# Reading substitutions in a nanobody against a Photobacterium DUF3630 protein

The target, a DUF3630 domain-containing protein from Photobacterium (possibly one domain of it): MLVEQRNFTLCGNQQGNACVRVIPTGKLEVIIADDESLCEAEFSQLWFNKAGMKTLLVCREQEQVCWQLDLTNKDAKELECLIESAQEEFEILMRAL

The starting nanobody (VHH): EVQLVESGGGVVQPGRSLRLSCAASGFSIRNFIMHWVRQAPGKGLEWIGNIFLDGSTDYNPSLKSLVTISRDDSTNTLYLQMNSLRAEDTAIYYCAREEGTGLGGEEPIIYWGKGTLVTVSS

This is the structural model for those sequences.
């Protein structure tokens, strides 16, 4: 299984680029290039909030926001598709036991 | 337990102002997109506006000049200020918490308050 990686230009109040890695076993890794901070989430912690021309990708744990990315609607859809493809690939592998 | 309890409704004369409150418990309102929505008698739901995590607001264009949404994070309370009230503003007013859309979901998940009735009458 391959780790898909994309660079997204952040919008809204955020500035810069985020490197997003989709880990097929169920985790997202995010590195914001300017400060090189690493943010992580299990797929189950991810929520998409559409706000006009942008989508807020929000990581939550027990009703609290851990981190947030402001993505264009196009980039958020691309990321959602990558995650769904990774989930499908992992499911097929697990069925092959 | 997550709860949303609206208050401040009642009978008010046309032309007056009214401030509604939504007391939240079980979560911090600063961590969610919060909405105000109303339903007039015999009509569908009408979105009034929202407040985002960073405190920015967005409004229904038809109501924008008449309403203001704010929150107080220290009291965990959402507010709706309404001005120049008219008979057509008579409705049940709801606050709502938007969860967002989880992976694979098609519709945002919304948690609704119980509502408070505002009657604008002479």
């Amino acid at each position: 299984m391959l780790v898909e990686q994309r660079n997204f230009t952040l919008c809204g109040n955020q500035q810069g680029n985020a490197c997003v890695r989709v880990i097929p076993t169920g985790k997202l890794e995010v590195i914001i290039a300017d400060d090189e901070s690493l943010c992580e989430a299990e797929f189950s912690q991810l929520w998409f909030n559409k706000a006009g021309m942008k989508t807020l990708l929000v990581c939550r744990e027990q009703e609290q926001v851990c981190w947030q990315l402001d993505l264009t609607n196009k980039d958020a859809k691309e990321l959602e598709c990558l995650i769904e493809s990774a989930q499908e690939e992992f499911e097929i592998l697990m069925r092959a036991l | 337990e997550v709860q949303l309890v609206e208050s401040g409704g009642g009978v008010v004369q046309p032309g007056r102002s009214l401030r509604l409150s939504c007391a939240a418990s079980g979560f911090s309102i600063r961590n969610f997109i919060m909405h105000w929505v109303r339903q007039a008698p015999g009509k569908g739901l009408e979105w009034i506006g929202n407040i985002f995590l960073d405190g920015s607001t967005d409004y229904n264009p038809s109501l924008k000049s008449l309403v203001t949404i704010s929150r107080d994070d220290s009291t965990n309370t959402l507010y709706l200020q309404m001005n120049s009230l008219r008979a057509e503003d008579t409705a049940i007013y709801y606050c709502a918490r938007e969860e967002g859309t989880g992976l694979g979901g098609e519709e945002p998940i919304i948690y609704w308050g119980k509502g408070t009735l505002v009657t604008v009458s002479s």

The site centres on target strands carrying L46, W47, F48, N49, A51, L56, V58, R60, Q64, V65 and Q68. A loop contributes E63, and helices contribute F43, E80, I83 and Q87.

The nanobody meets this surface with N31, F32 and I33 in CDR1, F52 in CDR2, and R97, E99, T101, L103 and I109 in CDR3. Numbering is sequential along each chain, and every substitution is in the binder. All structures and outcomes here are computed, with nothing measured in a laboratory.

## Trial 1: R97Y and I109Y

Q: What happens when two CDR3 residues become tyrosine?

A: R97Y with I109Y is predicted to impair binding, so the starting design stays. R97 forms a salt bridge with target E63, and I109 rests on target W47. The variant cannot be placed reliably. Losing the charge pair may matter, but either substitution could be responsible.

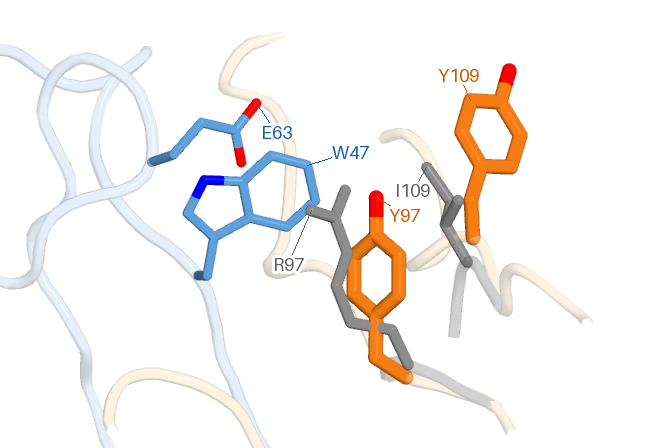
R97Y and I109Y are overlaid on the earlier pose near target W47 and E63, with old side chains gray, new ones orange and target residues blue. Here and below, any dashes link polar atoms that lie close in one sampled model; the text follows the consensus of the predictions, so the two can differ.

## Trial 2: L53F

Q: How does phenylalanine compare with leucine at this CDR2 position?

A: L53F comes out far ahead in the prediction and is carried forward. Leucine only grazes target V65 and Q68, whereas phenylalanine packs against both and against L56 and V58. The larger ring probably covers this mostly nonpolar patch more fully. Binder N31 also gains contacts with target R60, Q64 and V65.

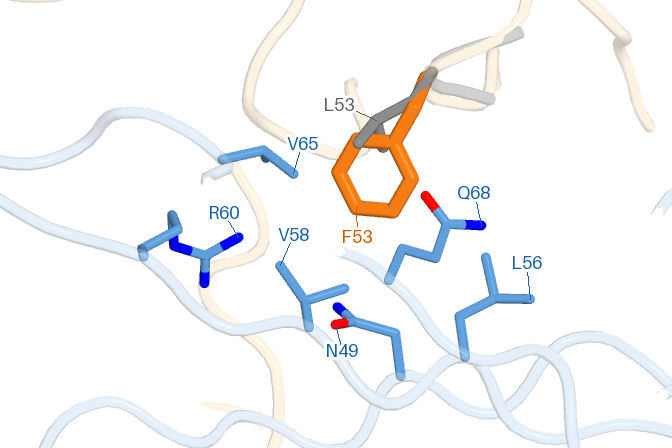
L53F is shown with target L56, V58, V65 and Q68.

## Trial 3: F53N

Q: What if position 53 carries asparagine?

A: F53N is far inferior by the score, and F53 stays. The variant has no dependable pose. A small polar amide is presumably a poor replacement for a ring lying across target L56, V58 and V65.

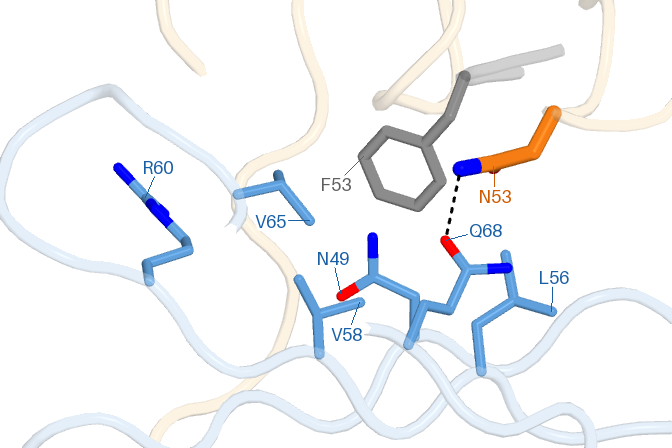
F53N is shown with target L56, V58, V65 and Q68.

## Trial 4: N31L and T101M

Q: How do hydrophobic replacements fare in CDR1 and CDR3?

A: N31L with T101M is predicted to be strongly deleterious and is dropped. N31 hydrogen-bonds to target R60 and the V65 backbone, while T101 pairs backbone to backbone with target F48. The variant's placement is uncertain, and the two effects cannot be separated.

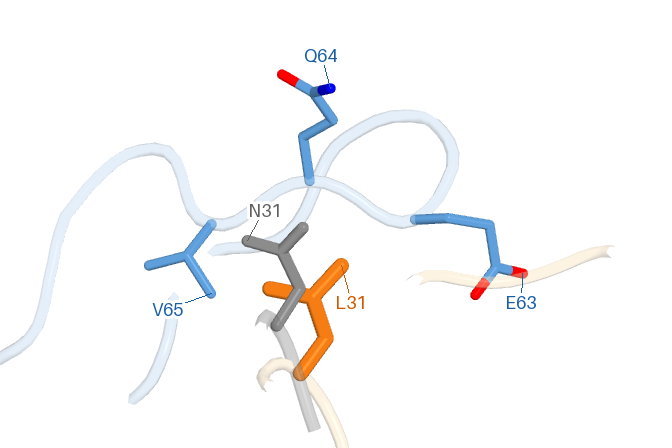
N31L appears beside target E63, Q64 and V65.

## Trial 5: F32D and I33S

Q: What follows from making two CDR1 residues smaller and polar?

A: F32D with I33S falls far behind the best design so far in the prediction. F32 lies against target R60 and E63, and I33 against target N49. No trustworthy pose emerges for the variant, plausibly because both substitutions remove packing surface.

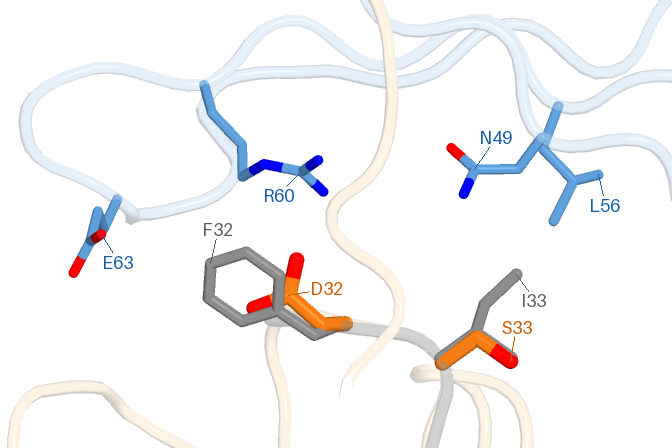
F32D and I33S are overlaid on the earlier pose near target N49, L56, R60 and E63.

## Trial 6: L103R and G104K

Q: What do positive charges do opposite the target's helices?

A: L103R with G104K is inferior by the score and is not kept. Arginine retains target F43 and hydrogen-bonds to Q87, but gives up leucine's contacts with target F48 and I83. Lysine only brushes target E84, losing glycine's backbone hydrogen bond to it. Either loss could outweigh the new bond.

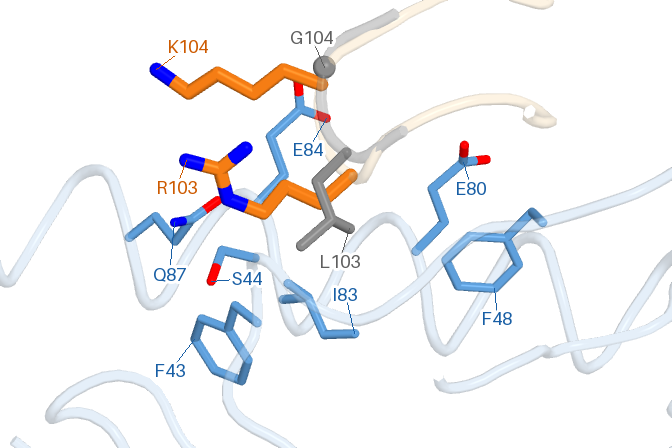
L103R and G104K are shown with target F43, F48, I83, E84 and Q87.

## Trial 7: F53S

Q: How does serine fare at position 53?

A: F53S is predicted to impair binding severely, so phenylalanine remains. The variant's position on the target is unresolved. Serine probably offers too little reach and nonpolar surface for target L56, V58 and V65.

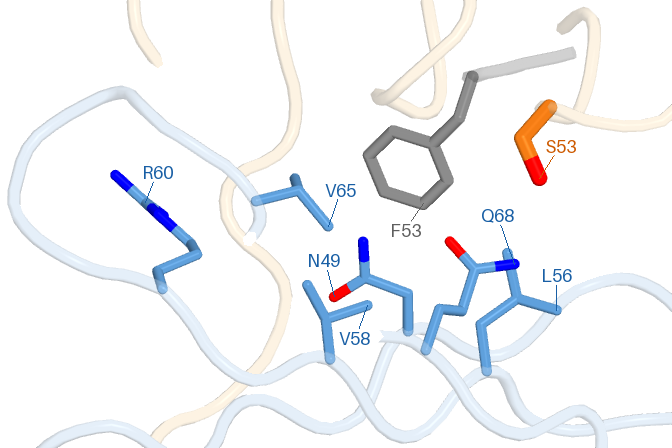
F53S appears among target L56, V58, V65 and Q68.

## Trial 8: E98T

Q: What does threonine do in place of this CDR3 glutamate?

A: E98T comes out far behind in the prediction and is set aside. E98 makes only glancing contact with target N49, and the variant has no reliable pose, so the contacts do not explain the result. Charge or loop shape may be involved.

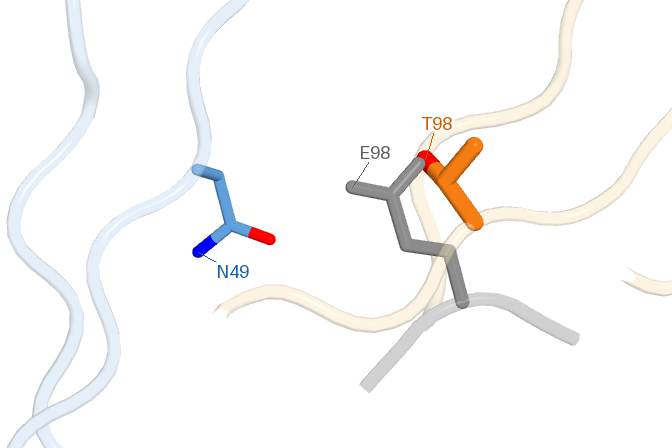
E98T is shown beside target N49.

## Trial 9: N31T and G104E

Q: What comes of pairing threonine in CDR1 with glutamate in CDR3?

A: N31T with G104E is far inferior by the score and is discarded. T31 keeps the backbone hydrogen bond to target R60, but loses the Q64 contact and the bond to the V65 backbone. E104 loses glycine's bond to target E84, whose like charge may repel it. Binder F32 and F53 also shed contacts, so the cost may be spread out.

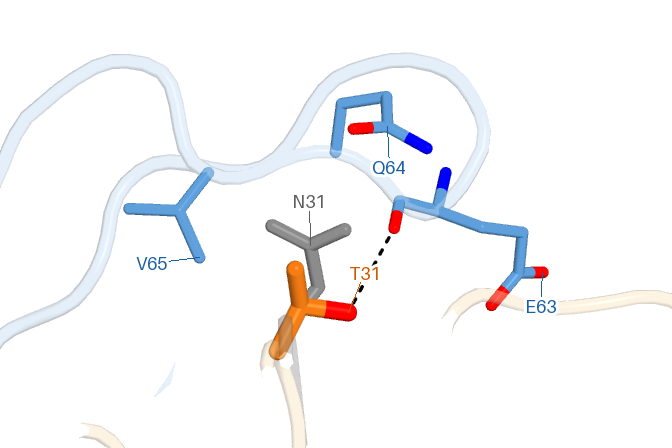
N31T is shown with target E63, Q64 and V65.

## Trial 10: L103V

Q: What happens when leucine 103 shortens to valine?

A: L103V is predicted to improve binding and joins L53F in the best design so far. Valine still packs against target F43 and I83, and exchanges F48 for L46. A compact hydrophobic side chain seems to fit more comfortably where these helices and strand meet.

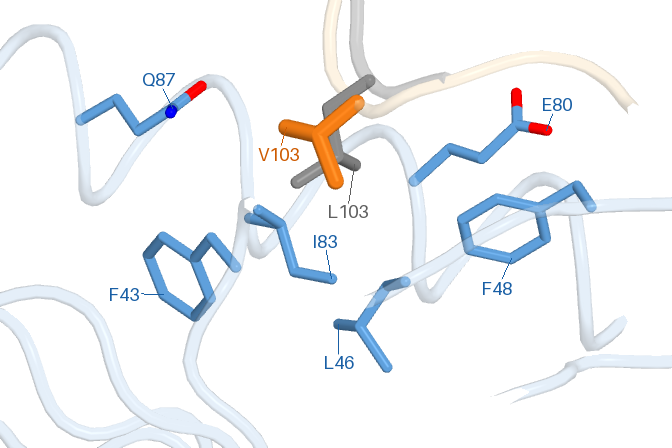
L103V appears among target F43, L46, F48 and I83.

## Trial 11: F32D and E99N

Q: What if CDR1 gains an acid while CDR3 loses one?

A: F32D with E99N is predicted to be strongly deleterious and is not retained. D32 forms a salt bridge with target R60 in place of the ring's packing. N99 stays on target W47 but loses its backbone bond to R60. The pose shifts, rearranging binder N31's contacts and separating I33 from target N49. A new salt bridge need not compensate for a disturbed interface.

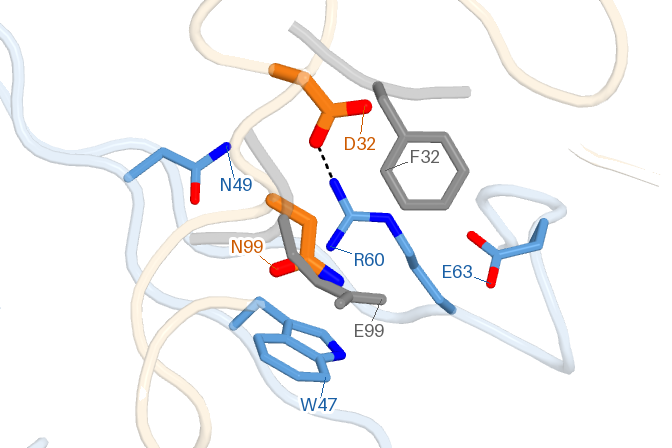
F32D and E99N are shown with target W47, N49, R60 and E63.

## Trial 12: E98L

Q: How does position 98 respond to leucine?

A: By the score, E98L is far inferior, and glutamate stays. E98 only skims target N49, K50 and R60, and the variant cannot be positioned with confidence. Leucine, like threonine, removes a negative charge near target K50 and R60, which suggests an electrostatic role.

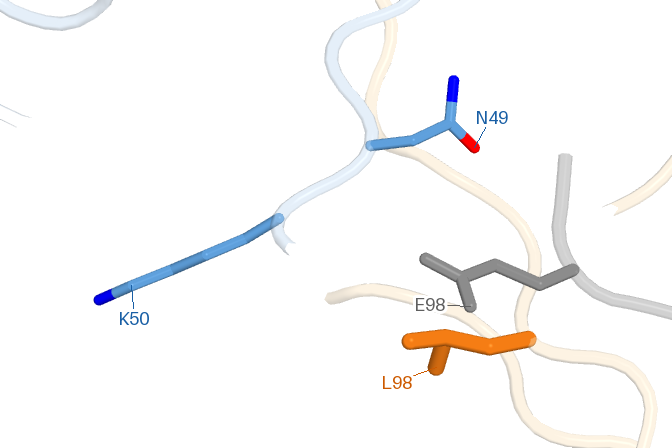
E98L appears beside target N49 and K50.

## Trial 13: I33H and E99H

Q: What do histidines do at positions 33 and 99?

A: I33H with E99H is predicted to impair binding greatly and is dropped. I33 contacts target N49, while E99 lies on target W47 and bonds to R60 through its backbone. The rings may fit poorly, but without a credible pose the cause stays open.

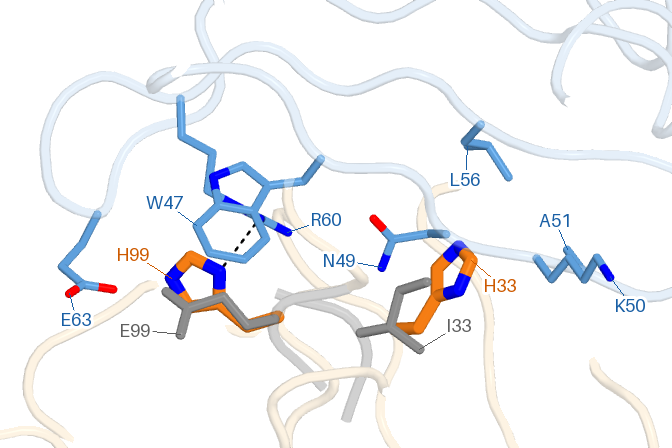
I33H and E99H are shown with target W47, N49, R60 and E63.

## Trial 14: I33L

Q: Does it matter where side chain 33 branches?

A: I33L is predicted to be about neutral, and the best design so far keeps isoleucine. Leucine touches target N49 more lightly, which suggests that close packing here is not essential.

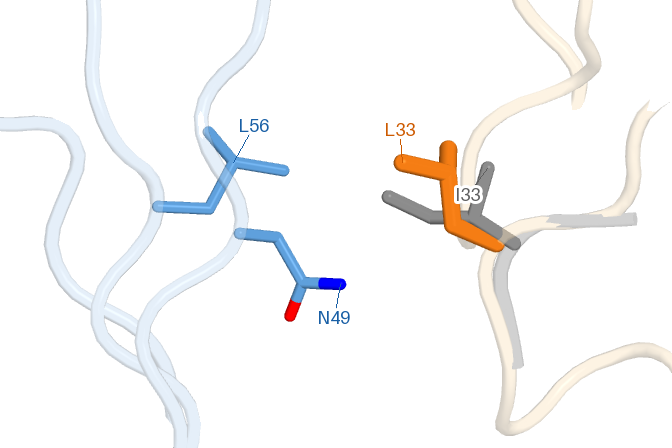
I33L appears beside target N49 and L56.

## Trial 15: F32L

Q: How does leucine compare with phenylalanine at position 32?

A: F32L lands far behind in the prediction, so F32 stays. The ring packs against target R60 and E63, whereas leucine scarcely reaches R60. Neighbouring binder N31 gains a bond to the target E63 backbone, but loses its R60 bond and its packing against Q64 and V65. The flat ring may help seat all of CDR1.

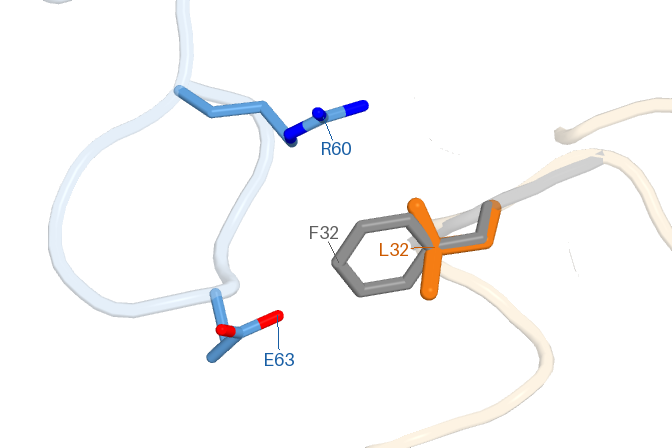
F32L is shown with target R60 and E63.

## Trial 16: T101S

Q: What is the effect of removing threonine's methyl group in CDR3?

A: T101S is predicted to be deleterious and is not kept. Both residues make the same backbone hydrogen bond with target F48, so the contacts offer no explanation. Threonine's branching may favor the extended backbone that such pairing needs.

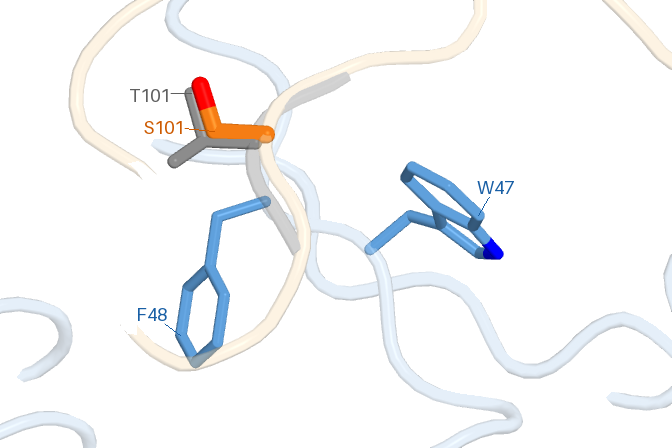
T101S appears beside target W47 and F48.

## Trial 17: F53T

Q: What does the branched side chain of threonine do at position 53?

A: F53T is far inferior by the score and is set aside. The variant lacks a convincing pose. Threonine's methyl group is probably too small to replace the ring against target L56, V58 and V65.

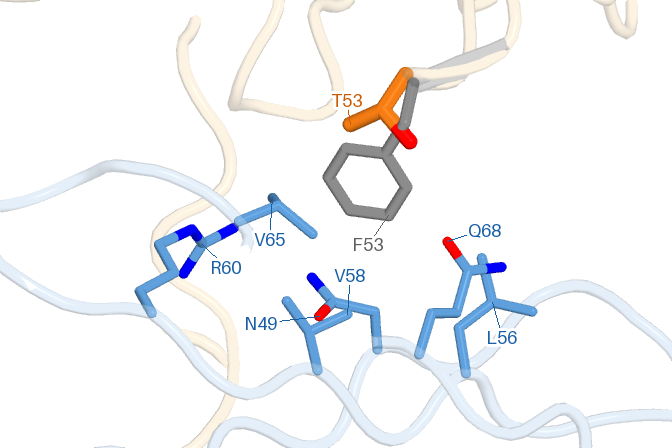
F53T is overlaid on the earlier pose near target L56, V58 and V65.

## Trial 18: V103Y

Q: How does an aromatic residue fare at position 103?

A: V103Y comes out behind in the prediction, and valine remains. Tyrosine keeps target F43 and I83 and reaches S44 and Q87, but loses L46. Its bulk and polar tip may suit this nonpolar spot less well.

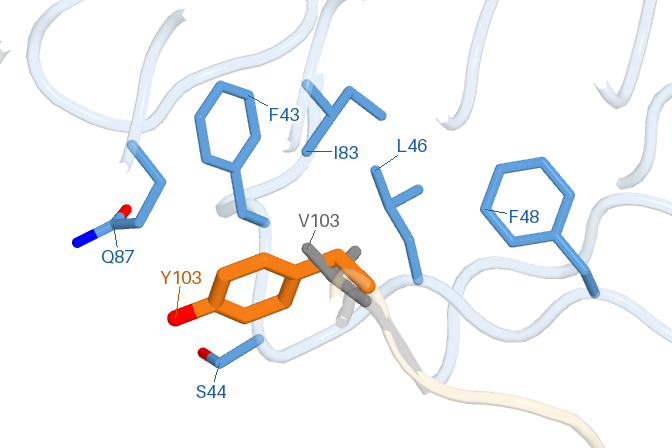
V103Y is shown with target F43, S44, L46, I83 and Q87.

## Trial 19: E98D and E99D

Q: What happens when two adjacent CDR3 acids each shorten by one carbon?

A: E98D with E99D is predicted to be beneficial, and both are carried forward. D98 hydrogen-bonds to target N49 through its backbone and side chain, where glutamate hardly made contact. D99 keeps the W47 and R60 contacts and no longer holds its charge close to target E63. Either change could account for the gain.

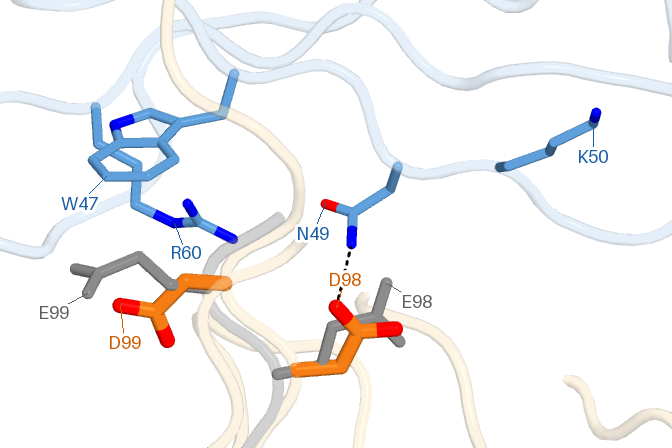
E98D and E99D appear with target W47, N49, K50 and R60.

## The final design

The best design overall carries L53F, E98D, E99D and L103V: EVQLVESGGGVVQPGRSLRLSCAASGFSIRNFIMHWVRQAPGKGLEWIGNIFFDGSTDYNPSLKSLVTISRDDSTNTLYLQMNSLRAEDTAIYYCARDDGTGVGGEEPIIYWGKGTLVTVSS

It is far superior to the start by the score, and its interface is predicted with confidence.

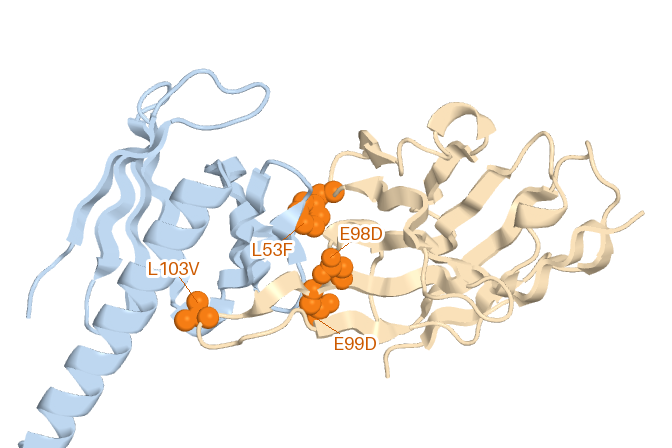
The whole final complex shows the target in pale blue, the binder in pale orange and side chains that differ from the start as orange spheres.

## What this target wants from a binder

The predictions favor phenylalanine at binder position 53, covering target L56, V58 and V65, and at 32, against target R60 and E63. Leucine is far inferior at both, as are small polar residues at 53. At 103 they favor compact, hydrophobic valine against target F43, L46 and I83 over larger side chains.

Among polar positions, they favor aspartates at 98 and 99, tested only together, and threonine over serine at 101. N31, R97, G104 and I109 look worth keeping, although each is changed only in a pair. Position 33 accepts isoleucine or leucine.

The predictions argue against removing the acid at 98, and against trading established packing for a new salt bridge or hydrogen bond.